Biochemist: Our target is an RNA-binding protein from the Terrabacteria group. The site is mostly helical, with hydrophobic side chains lying among arginines and glutamates. How does an antibody Fv cover the greasy part while satisfying charges of both signs?

The target sequence is MDKLGKILPQVLRRQPGGGRLLGTQVAVAFRSIIGAEPARLCDEVELRSGTLLVTTSSPALAHQLRLDAETIVERLNGLDLGRRVRALRVRIGRSTVVD

The starting Fv is VH: EVKLLESGPGLVQPSQTLSLTCTVSGFSVTDYGVSWVRQPPGKGLEWIAAIFAGDLELYNSALKSRLSINRDTSKSQVFLKMNSLQTEDTAIYFCTRSENMDELGYWGPGTMVTVSS VL: DIQMTQSPPSLSASLGDKVTITCQASQDIRKFLAWYQQKPGKAPRQLIRYASKLELGTPSRFSGSGSGRDFSFSISNVASEDIASYYCLQFLGGLTFGAGTKLEIK

Structure prediction before any mutation:
Amino acid sequence: MDKLGKILPQVLRRQPGGGRLLGTQVAVAFRSIIGAEPARLCDEVELRSGTLLVTTSSPALAHQLRLDAETIVERLNGLDLGRRVRALRVRIGRSTVVD
Amino acid sequence: EVKLLESGPGLVQPSQTLSLTCTVSGFSVTDYGVSWVRQPPGKGLEWIAAIFAGDLELYNSALKSRLSINRDTSKSQVFLKMNSLQTEDTAIYFCTRSENMDELGYWGPGTMVTVSS
Amino acid sequence: DIQMTQSPPSLSASLGDKVTITCQASQDIRKFLAWYQQKPGKAPRQLIRYASKLELGTPSRFSGSGSGRDFSFSISNVASEDIASYYCLQFLGGLTFGAGTKLEIK
């Protein structure tokens, strides 16, 4: 019953970008967990080395995400998406890229 | 107003493939997930599959090898396929809106599927 | 997968009784649990979210409590309209219903 879930992560890891595909599913799940409206305020969501990195221009959302971080990580890992998330980190702003 | 409506074949034979459609209105299937839940006659509820924003698909692990879920956003429809039907798959099938991968807040009326030779 | 053990499978109560239904999760699910009511021939209706928060329109004689692995749902002053089956649902990881509890009025 779970062979596709177990086989698919192995296949993705063997191909170029395989880790990024699993990280993409985690990022999609994150957006679904927090809801459509907050997700629109998240400019970037990427899984890197077990850390889910979220960029938002909303200080209020950043504060809320940091408060909920442990719970969000537990929910992501509960979905069994083939990658373990160890931490959620949030940064504010898109304009720092220009500067 | 949020509404969901299931449609399906009613009666199917064992070993055939079930195809169910959930037609929704009052929300976008790109903003909310849709789950399928079934209930055999006289028995409890069983969540079986969901599709969420960004095409994330989740399946009940006991049924996963027989299931596929997809959607057509232009028609506001979600489709469930279950192959290799058995009589134990006889149930009322509900579609329901998943609230942030959370509770199932809005439900269709359900459609009866009978698997019988 | 997170399993939910719901008990009892059925209850028989008199009008005005208090009844209690329990669910136990196979792991810590914090407060990510909901309670549903399903009247015969109808789709389920959510009564309680996050273990203890009543949904809009849920009568105050319904209550829920618990966190972690052990959860309770109670109906005070049972009424004839409470004839239904009741289900817990965990939503920490995936979605899993308890097996249900059928409430009858004797």
């Amino acid at each position: 019953m779970d062979k596709l879930g177990k086989i698919l992560p192995q296949v993705l890891r063997r191909q170029p970008g395989g880790g990024r595909l699993l990280g993409t599913q985690v990022a999609v799940a994150f957006r679904s967990i927090i809801g459509a409206e907050p997700a629109r305020l998240c400019d970037e969501v990427e899984l890197r080395s077990g850390t889910l990195l979220v960029t938002t221009s909303s200080p209020a959302l950043a504060h809320q995400l940091r408060l909920d971080a442990e719970t969000i990580v537990e929910r992501l890992n509960g979905l069994d998406l083939g990658r373990r998330v160890r931490a959620l980190r949030v940064r504010i702003g898109r304009s720092t890229v220009v500067d | 107003e949020v509404k969901l409506l299931e449609s399906g074949p009613g009666l199917v034979q064992p070993s055939q493939t079930l195809s169910l459609t959930c037609t929704v209105s009052g929300f976008s299937v790109t903003d909310y997930g849709v789950s399928w839940v079934r209930q055999p006659p006289g028995k409890g509820l069983e969540w079986i599959a969901a599709i969420f924003a960004g095409d994330l698909e989740l399946y009940n692990s006991a049924l996963k090898s027989r299931l596929s879920i997809n959607r057509d956003t232009s028609k506001s429809q979600v489709f469930l396929k279950m192959n290799s039907l058995q009589t134990e798959d006889t149930a009322i099938y509900f579609c329901t809106r998943s609230e942030n991968m959370d509770e199932l807040g809005y439900w269709g009326p359900g459609t009866m599927v009978t698997v019988s030779s | 997968d997170i399993q939910m053990t719901q008990s009892p499978p059925s209850l028989s109560a008199s009008l005005g009784d208090k009844v209690t239904i329990t669910c136990q999760a196979s792991q810590d699910i914090r407060k990510f649990l909901a309670w549903y009511q399903q009247k015969p021939g109808k789709a389920p209706r959510q009564l309680i979210r996050y273990a203890s928060k009543l949904e809009l329109g849920t009568p105050s004689r319904f209550s829920g409590s618990g966190s972690g692995r052990d959860f309770s749902f109670s109906i005070s002053n049972v009424a004839s309209e409470d004839i239904a089956s009741y289900y817990c649902l965990q939503f920490l990881g995936g979605l899993t219903f308890g097996a249900g509890t059928k409430l009858e009025i004797k």

Structural biologist: Every structure and outcome here is predicted, and none is measured. Numbering runs sequentially along each chain, without an antibody scheme. At the start, heavy-chain Met101 lies against target Ala29, Ser32, Ile33 and Leu79. Heavy-chain Asp31 and Asp102 pair with target Arg40 and Arg75 respectively, and light-chain Arg30 with target Glu70 and Glu74.

Biochemist: What comes of heavy-chain Asn100 to Leu and Met101 to Thr, with light-chain Arg30 to Ser and Phe32 to Thr?

Structural biologist: The variant is computed to be unfavorable against the parent, our best design so far. It has no reliable placement, so its contacts are unknown. Removing the charge facing target Glu70 and Glu74 while shrinking two packing residues may contribute.

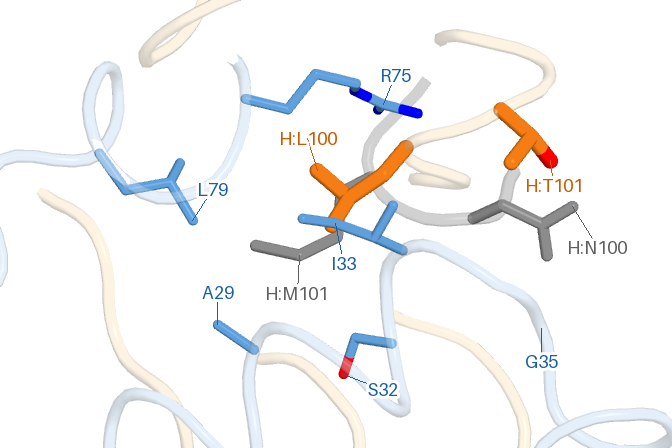
Heavy-chain Asn100 to Leu and Met101 to Thr on the parent's pose, with old side chains gray, new ones orange, and target residues, including Ile33 and Arg75, blue. The close-ups each come from a single predicted structure, whose polar contacts are dashed; some don't hold up in repeat predictions, and the text doesn't count them.

Biochemist: And heavy-chain Leu56 to Tyr and Asn100 to Thr, with light-chain Phe32 to Tyr?

Structural biologist: This is less likely to bind, by the model. In the parent, these residues touch target Ala29, Ile33 and Thr71 respectively, and the latter two also meet Arg75. The variant's pose is too uncertain to identify a culprit.

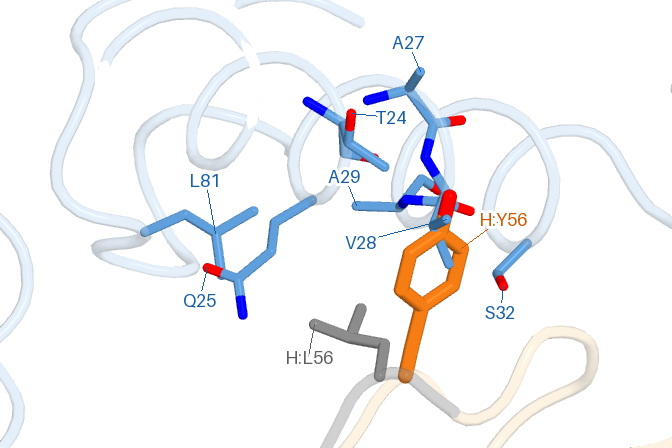
Heavy-chain Leu56 to Tyr, overlaid on the parent's pose near target Val28 and Ala29.

Biochemist: What about heavy-chain Asp102 to Ser alone?

Structural biologist: That is computed to be favorable, and becomes the parent. A salt bridge to target Arg75 gives way to a glancing contact, which doesn't explain the gain. Perhaps stripping water from the carboxylate costs more than the pairing repays.

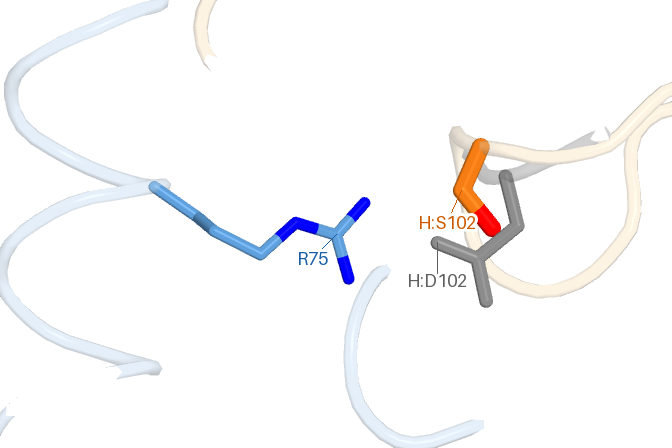
Heavy-chain Asp102 to Ser beside target Arg75.

Biochemist: Heavy-chain Ala53 to Phe, in CDR-H2?

Structural biologist: It is computed to be neutral, so the parent stays. Alanine grazes target Val28 and Ser32, whereas the ring rests on Arg31 and Ser32. The pose also shifts, and the added contact brings no net benefit.

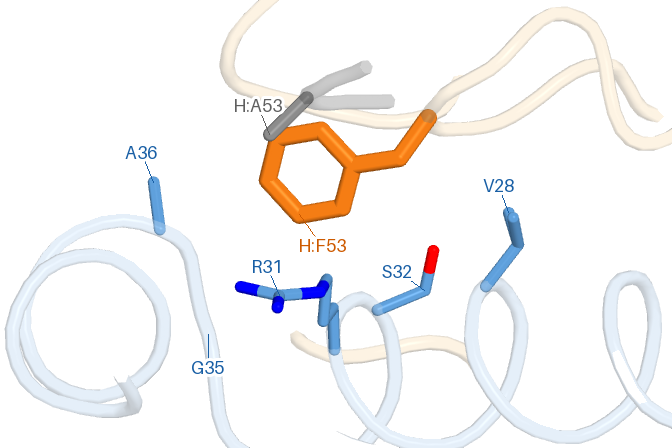
Heavy-chain Ala53 to Phe near target Arg31 and Ser32.

Biochemist: How about heavy-chain Ser102 to Trp, with light-chain Arg30 to Gln, Tyr50 to Phe and Leu92 to Lys?

Structural biologist: By the model, it is far less likely to bind, and no dependable pose emerges. Glutamine cannot keep the salt bridge to target Glu74, while lysine and bulky tryptophan replace neighbors of target Arg75. Repulsion or crowding is plausible.

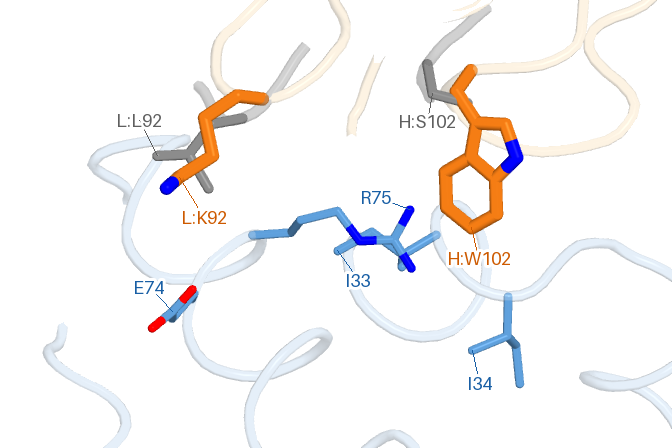
Light-chain Leu92 to Lys and heavy-chain Ser102 to Trp near target Ile33, Glu74 and Arg75.

Biochemist: And heavy-chain Glu57 to Pro and Met101 to Leu, with light-chain Gly94 to Leu?

Structural biologist: Together they are computed to be favorable, and all carry forward. Where glycine hardly reaches the target, light-chain Leu94 covers Leu79 and forms a backbone-to-backbone hydrogen bond with Gly78. Heavy-chain Leu101 keeps target Ile33 and Leu79 but gives up Ala29 and Ser32, and heavy-chain position 57 has no lasting contact either way. The new hydrophobic cover may help, though no edit is isolated.

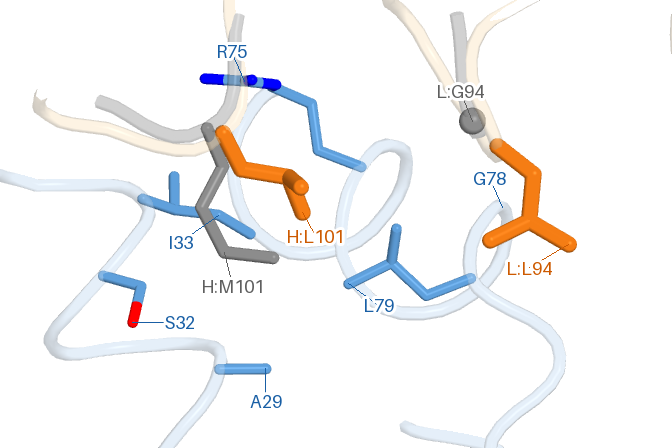
Heavy-chain Met101 to Leu and light-chain Gly94 to Leu around target Ile33, Gly78 and Leu79.

Biochemist: What of heavy-chain Asp31 to Leu, Ala53 to Pro and Leu101 to Gln, with light-chain Leu92 to Arg?

Structural biologist: That set is computed to be strongly unfavorable, with no trustworthy placement. It removes the acid paired with target Arg40, makes the side chain facing Ile33 and Leu79 polar, and puts a positive charge beside Arg75. Any of these could hurt.

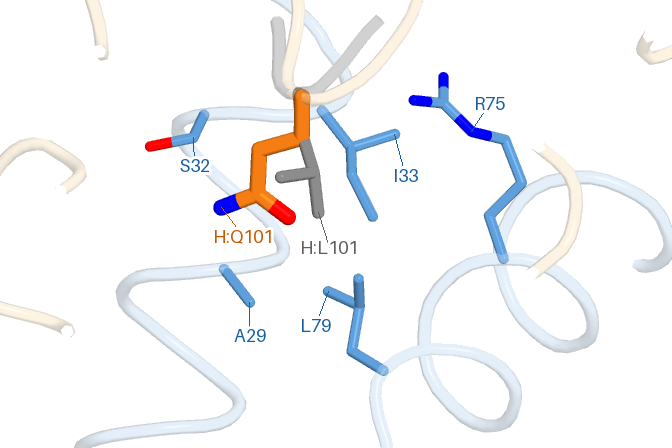
Heavy-chain Leu101 to Gln near target Ile33 and Leu79.

Biochemist: Heavy-chain Leu58 to Arg and Asn100 to Ser, with light-chain Leu92 to Pro?

Structural biologist: The variant is much less likely to bind, by the model, and its pose is unresolved. The parent's heavy-chain Leu58 covers target Leu79, and its light-chain Leu92 lies along target Glu74 and Arg75. Charge may suit the first spot poorly, and proline may distort CDR-L3.

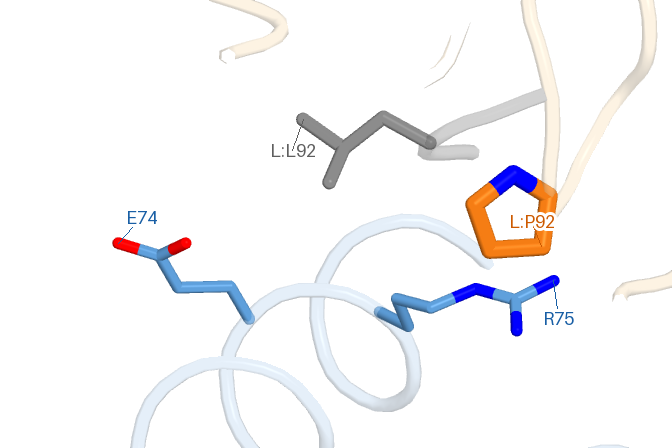
Light-chain Leu92 to Pro, overlaid on the parent's pose beside target Glu74 and Arg75.

Biochemist: What happens with heavy-chain Phe52 to Ser and light-chain Phe91 to Ser?

Structural biologist: This variant is more likely to bind, by the model, and is the new parent. Heavy-chain position 52 goes from packing against target Ser32 to brushing it, while light-chain position 91 still only skims target Arg75. Heavy-chain Leu56 and Leu101 also lose contacts, so the contacts leave the gain unexplained.

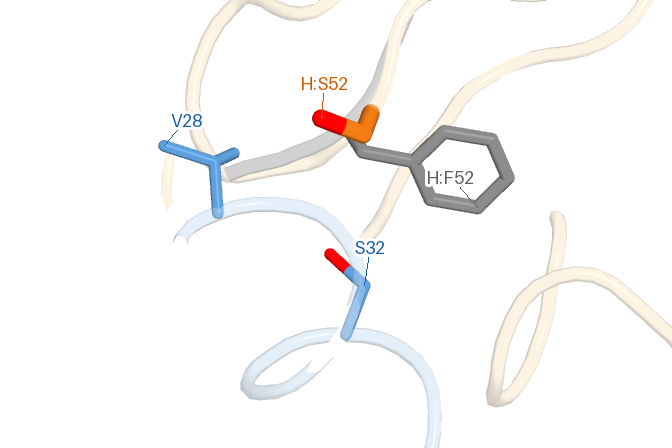
Heavy-chain Phe52 to Ser beside target Val28 and Ser32.

Biochemist: And heavy-chain Ala53 to Phe, Gly54 to Asp and Leu101 to Met, with light-chain Phe32 to Leu?

Structural biologist: The combination is computed to be favorable and takes over as parent. Two marginal positions now engage: heavy-chain Phe53 spreads across target Arg31, Ser32, Gly35 and Ala36, and heavy-chain Asp54 meets target Val28 and forms a salt bridge with Arg31. Heavy-chain Ser52 gains a hydrogen bond to target Ser32, while the other two edited positions keep their partners. Since the phenylalanine is neutral alone in an earlier parent, any benefit may depend on its neighbors.

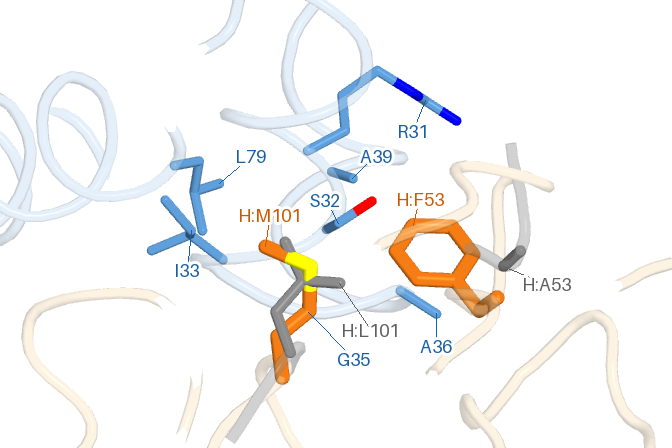
Heavy-chain Leu101 to Met and Ala53 to Phe along target Arg31, Ser32 and Ala36.

Biochemist: How about heavy-chain Ser52 to Pro, Leu58 to Gly and Asn100 to Leu, with light-chain Leu92 to Gly?

Structural biologist: These are computed to be very unfavorable, leaving no credible pose. The parent's heavy-chain Asn100 hydrogen-bonds to the backbone of target Ile33 and Ile34, which a leucine side chain cannot do. Proline removes the hydroxyl near target Ser32, and the glycines remove side chains covering Leu79 and Glu74. The losses probably add up.

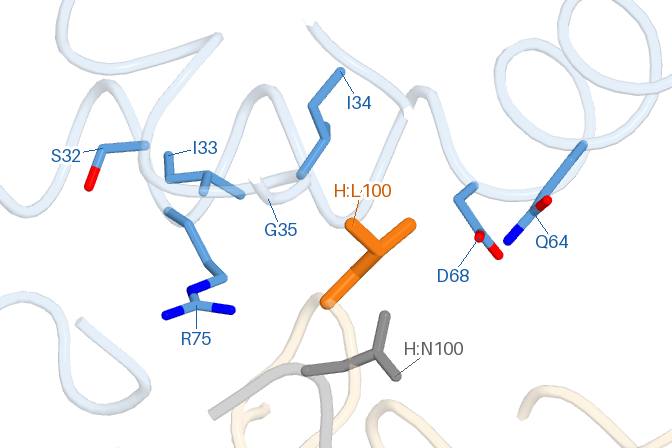
Heavy-chain Asn100 to Leu near target Ile33, Ile34 and Arg75.

Biochemist: Light-chain Arg30 to Lys by itself?

Structural biologist: It is about as likely to bind, by the model, and is not kept. The pose moves, but lysine preserves the salt bridges to target Glu70 and Glu74, suggesting that either positive side chain serves.

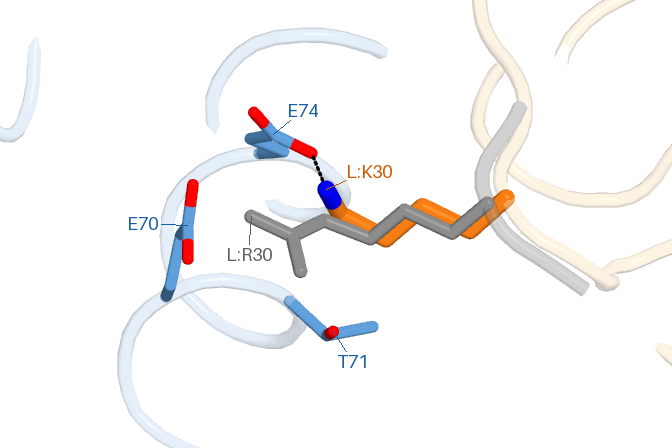
Light-chain Arg30 to Lys facing target Glu70, Thr71 and Glu74.

Biochemist: And heavy-chain Met101 to Leu by itself?

Structural biologist: The edit is computed to be neutral, so methionine stays. Both similarly sized side chains sit against target Ser32. Light-chain Arg30 loses its packing against target Glu74 at no evident cost.

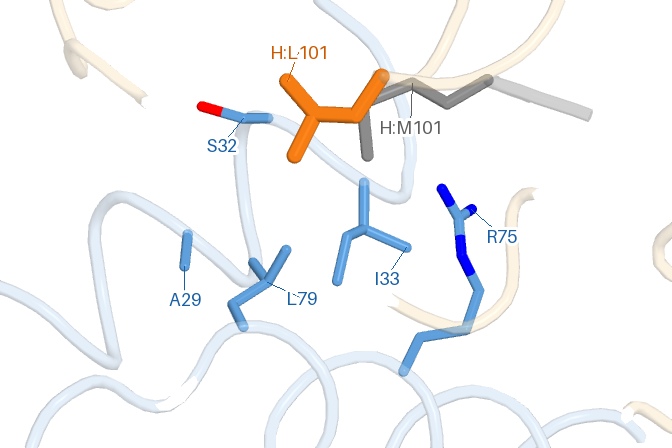
Heavy-chain Met101 to Leu near target Ser32 and Ile33.

Biochemist: What about heavy-chain Thr30 to Phe, Asp31 to Tyr and Met101 to Trp?

Structural biologist: By the model, that variant is far less likely to bind. Phenylalanine remains peripheral, like the threonine. Tyrosine contacts target Ala36, Glu37 and Arg40 but forfeits the salt bridge. Tryptophan adds target Ile33, while heavy-chain Asn100 loses its hydrogen bond to that residue's backbone. Extra packing seems a poor exchange for those polar contacts.

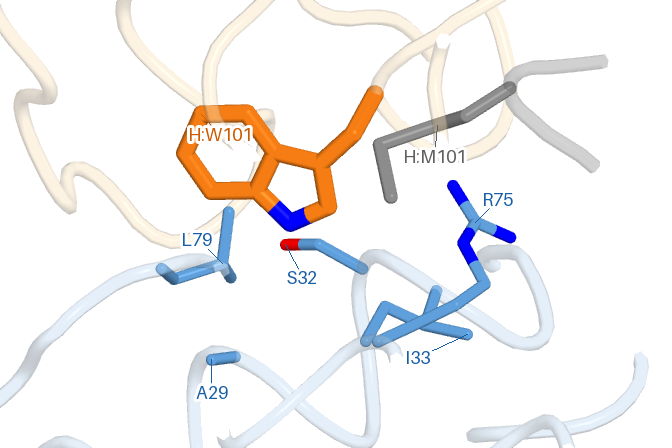
Heavy-chain Met101 to Trp near target Ser32, Ile33 and Leu79.

Biochemist: Heavy-chain Phe53 to Ala, Asp54 to Gly and Met101 to Phe?

Structural biologist: This is computed to be unfavorable. The new ring reaches beyond target Ser32 to Ala29, Ile33 and Leu79. However, CDR-H2 loses its broad packing, its salt bridge to target Arg31 and its hydrogen bond to Ser32, which likely outweighs that.

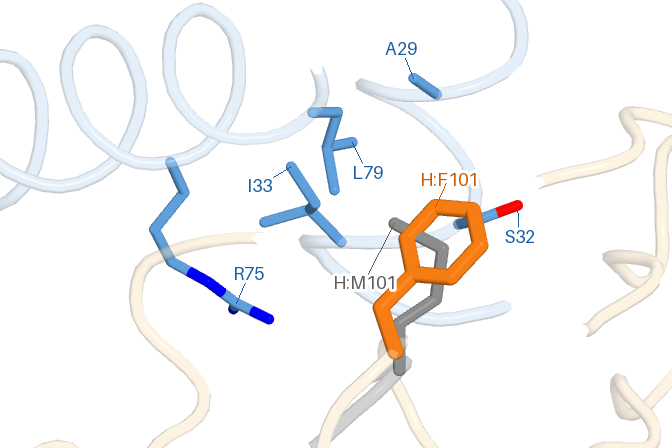
Heavy-chain Met101 to Phe among target Ala29, Ser32, Ile33 and Leu79.

Biochemist: What comes of heavy-chain Phe53 to Leu with light-chain Ser91 to Val?

Structural biologist: The pair is computed to be strongly unfavorable. Leucine keeps target Ser32 and Ala36 but loses Arg31 and Gly35, and with valine a backbone hydrogen bond to target Arg75 disappears. New contacts at target Gly78 and Leu79 apparently don't compensate, and either edit could be responsible.

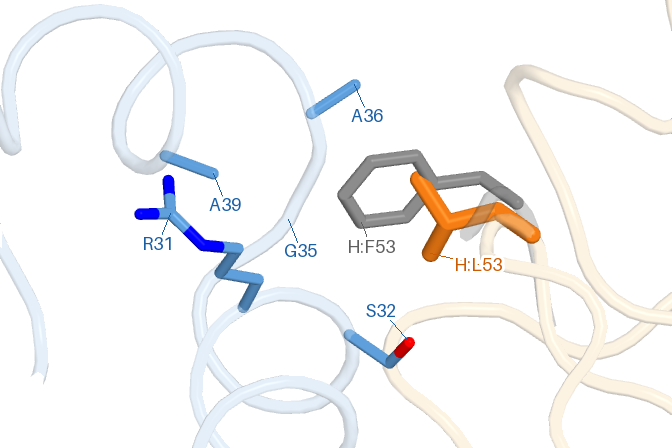
Heavy-chain Phe53 to Leu over target Arg31, Ser32, Gly35 and Ala36.

Biochemist: And heavy-chain Met101 to Leu together with light-chain Arg30 to Lys?

Structural biologist: Binding is about equally likely, by the model, so the parent stands. The contact with target Ser32 and the salt bridges to Glu70 and Glu74 persist, as with each edit alone.

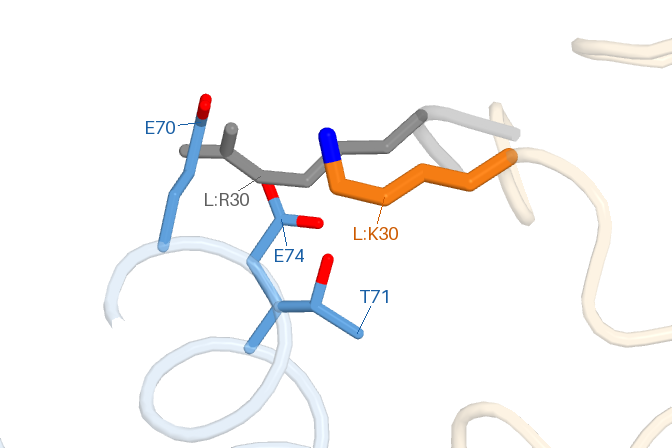
Light-chain Arg30 to Lys beside target Glu70 and Glu74.

Biochemist: Which design comes out best?

Structural biologist: The tenth variant, which by the model is far more likely to bind than the start and has a confidently predicted interface. It carries heavy-chain Ser52, Phe53, Asp54, Pro57 and Ser102, and light-chain Leu32, Ser91 and Leu94.

Its sequence is VH: EVKLLESGPGLVQPSQTLSLTCTVSGFSVTDYGVSWVRQPPGKGLEWIAAISFDDLPLYNSALKSRLSINRDTSKSQVFLKMNSLQTEDTAIYFCTRSENMSELGYWGPGTMVTVSS VL: DIQMTQSPPSLSASLGDKVTITCQASQDIRKLLAWYQQKPGKAPRQLIRYASKLELGTPSRFSGSGSGRDFSFSISNVASEDIASYYCLQSLGLLTFGAGTKLEIK

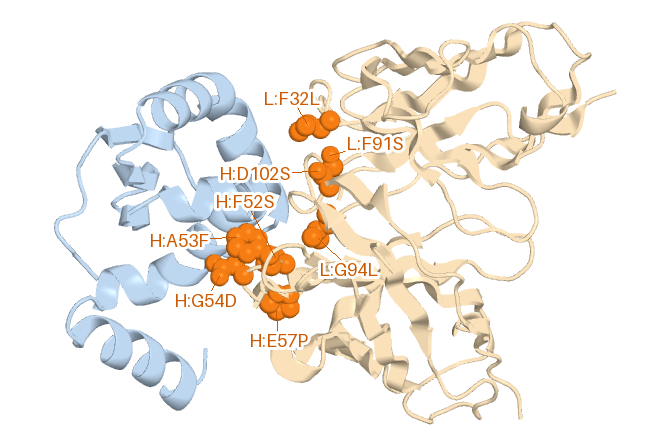
The final complex, with the target pale blue, the binder pale orange and side chains that differ from the start as orange spheres.

Biochemist: So what does this target want from a binder?

Structural biologist: The predictions favor matched charges: acids at heavy-chain 31 and 54 for target Arg40 and Arg31, and arginine or lysine at light-chain 30 for target Glu70 and Glu74. Target Arg75 is the exception, with serine preferred to aspartate at heavy-chain 102, and hydrogen bonds coming from heavy-chain Asn100 and light-chain Ser91.

They also favor a small polar residue at heavy-chain 52 beside phenylalanine at 53, and methionine or leucine at heavy-chain 101. Leucines at heavy-chain 56 and 58 and light-chain 32 and 92 supply further packing. They disfavor variants that trade polar contacts for aromatic bulk, or replace packing leucines with charged residues, proline or glycine. Most of these preferences come from grouped edits, so they are firmer for combinations than for single positions.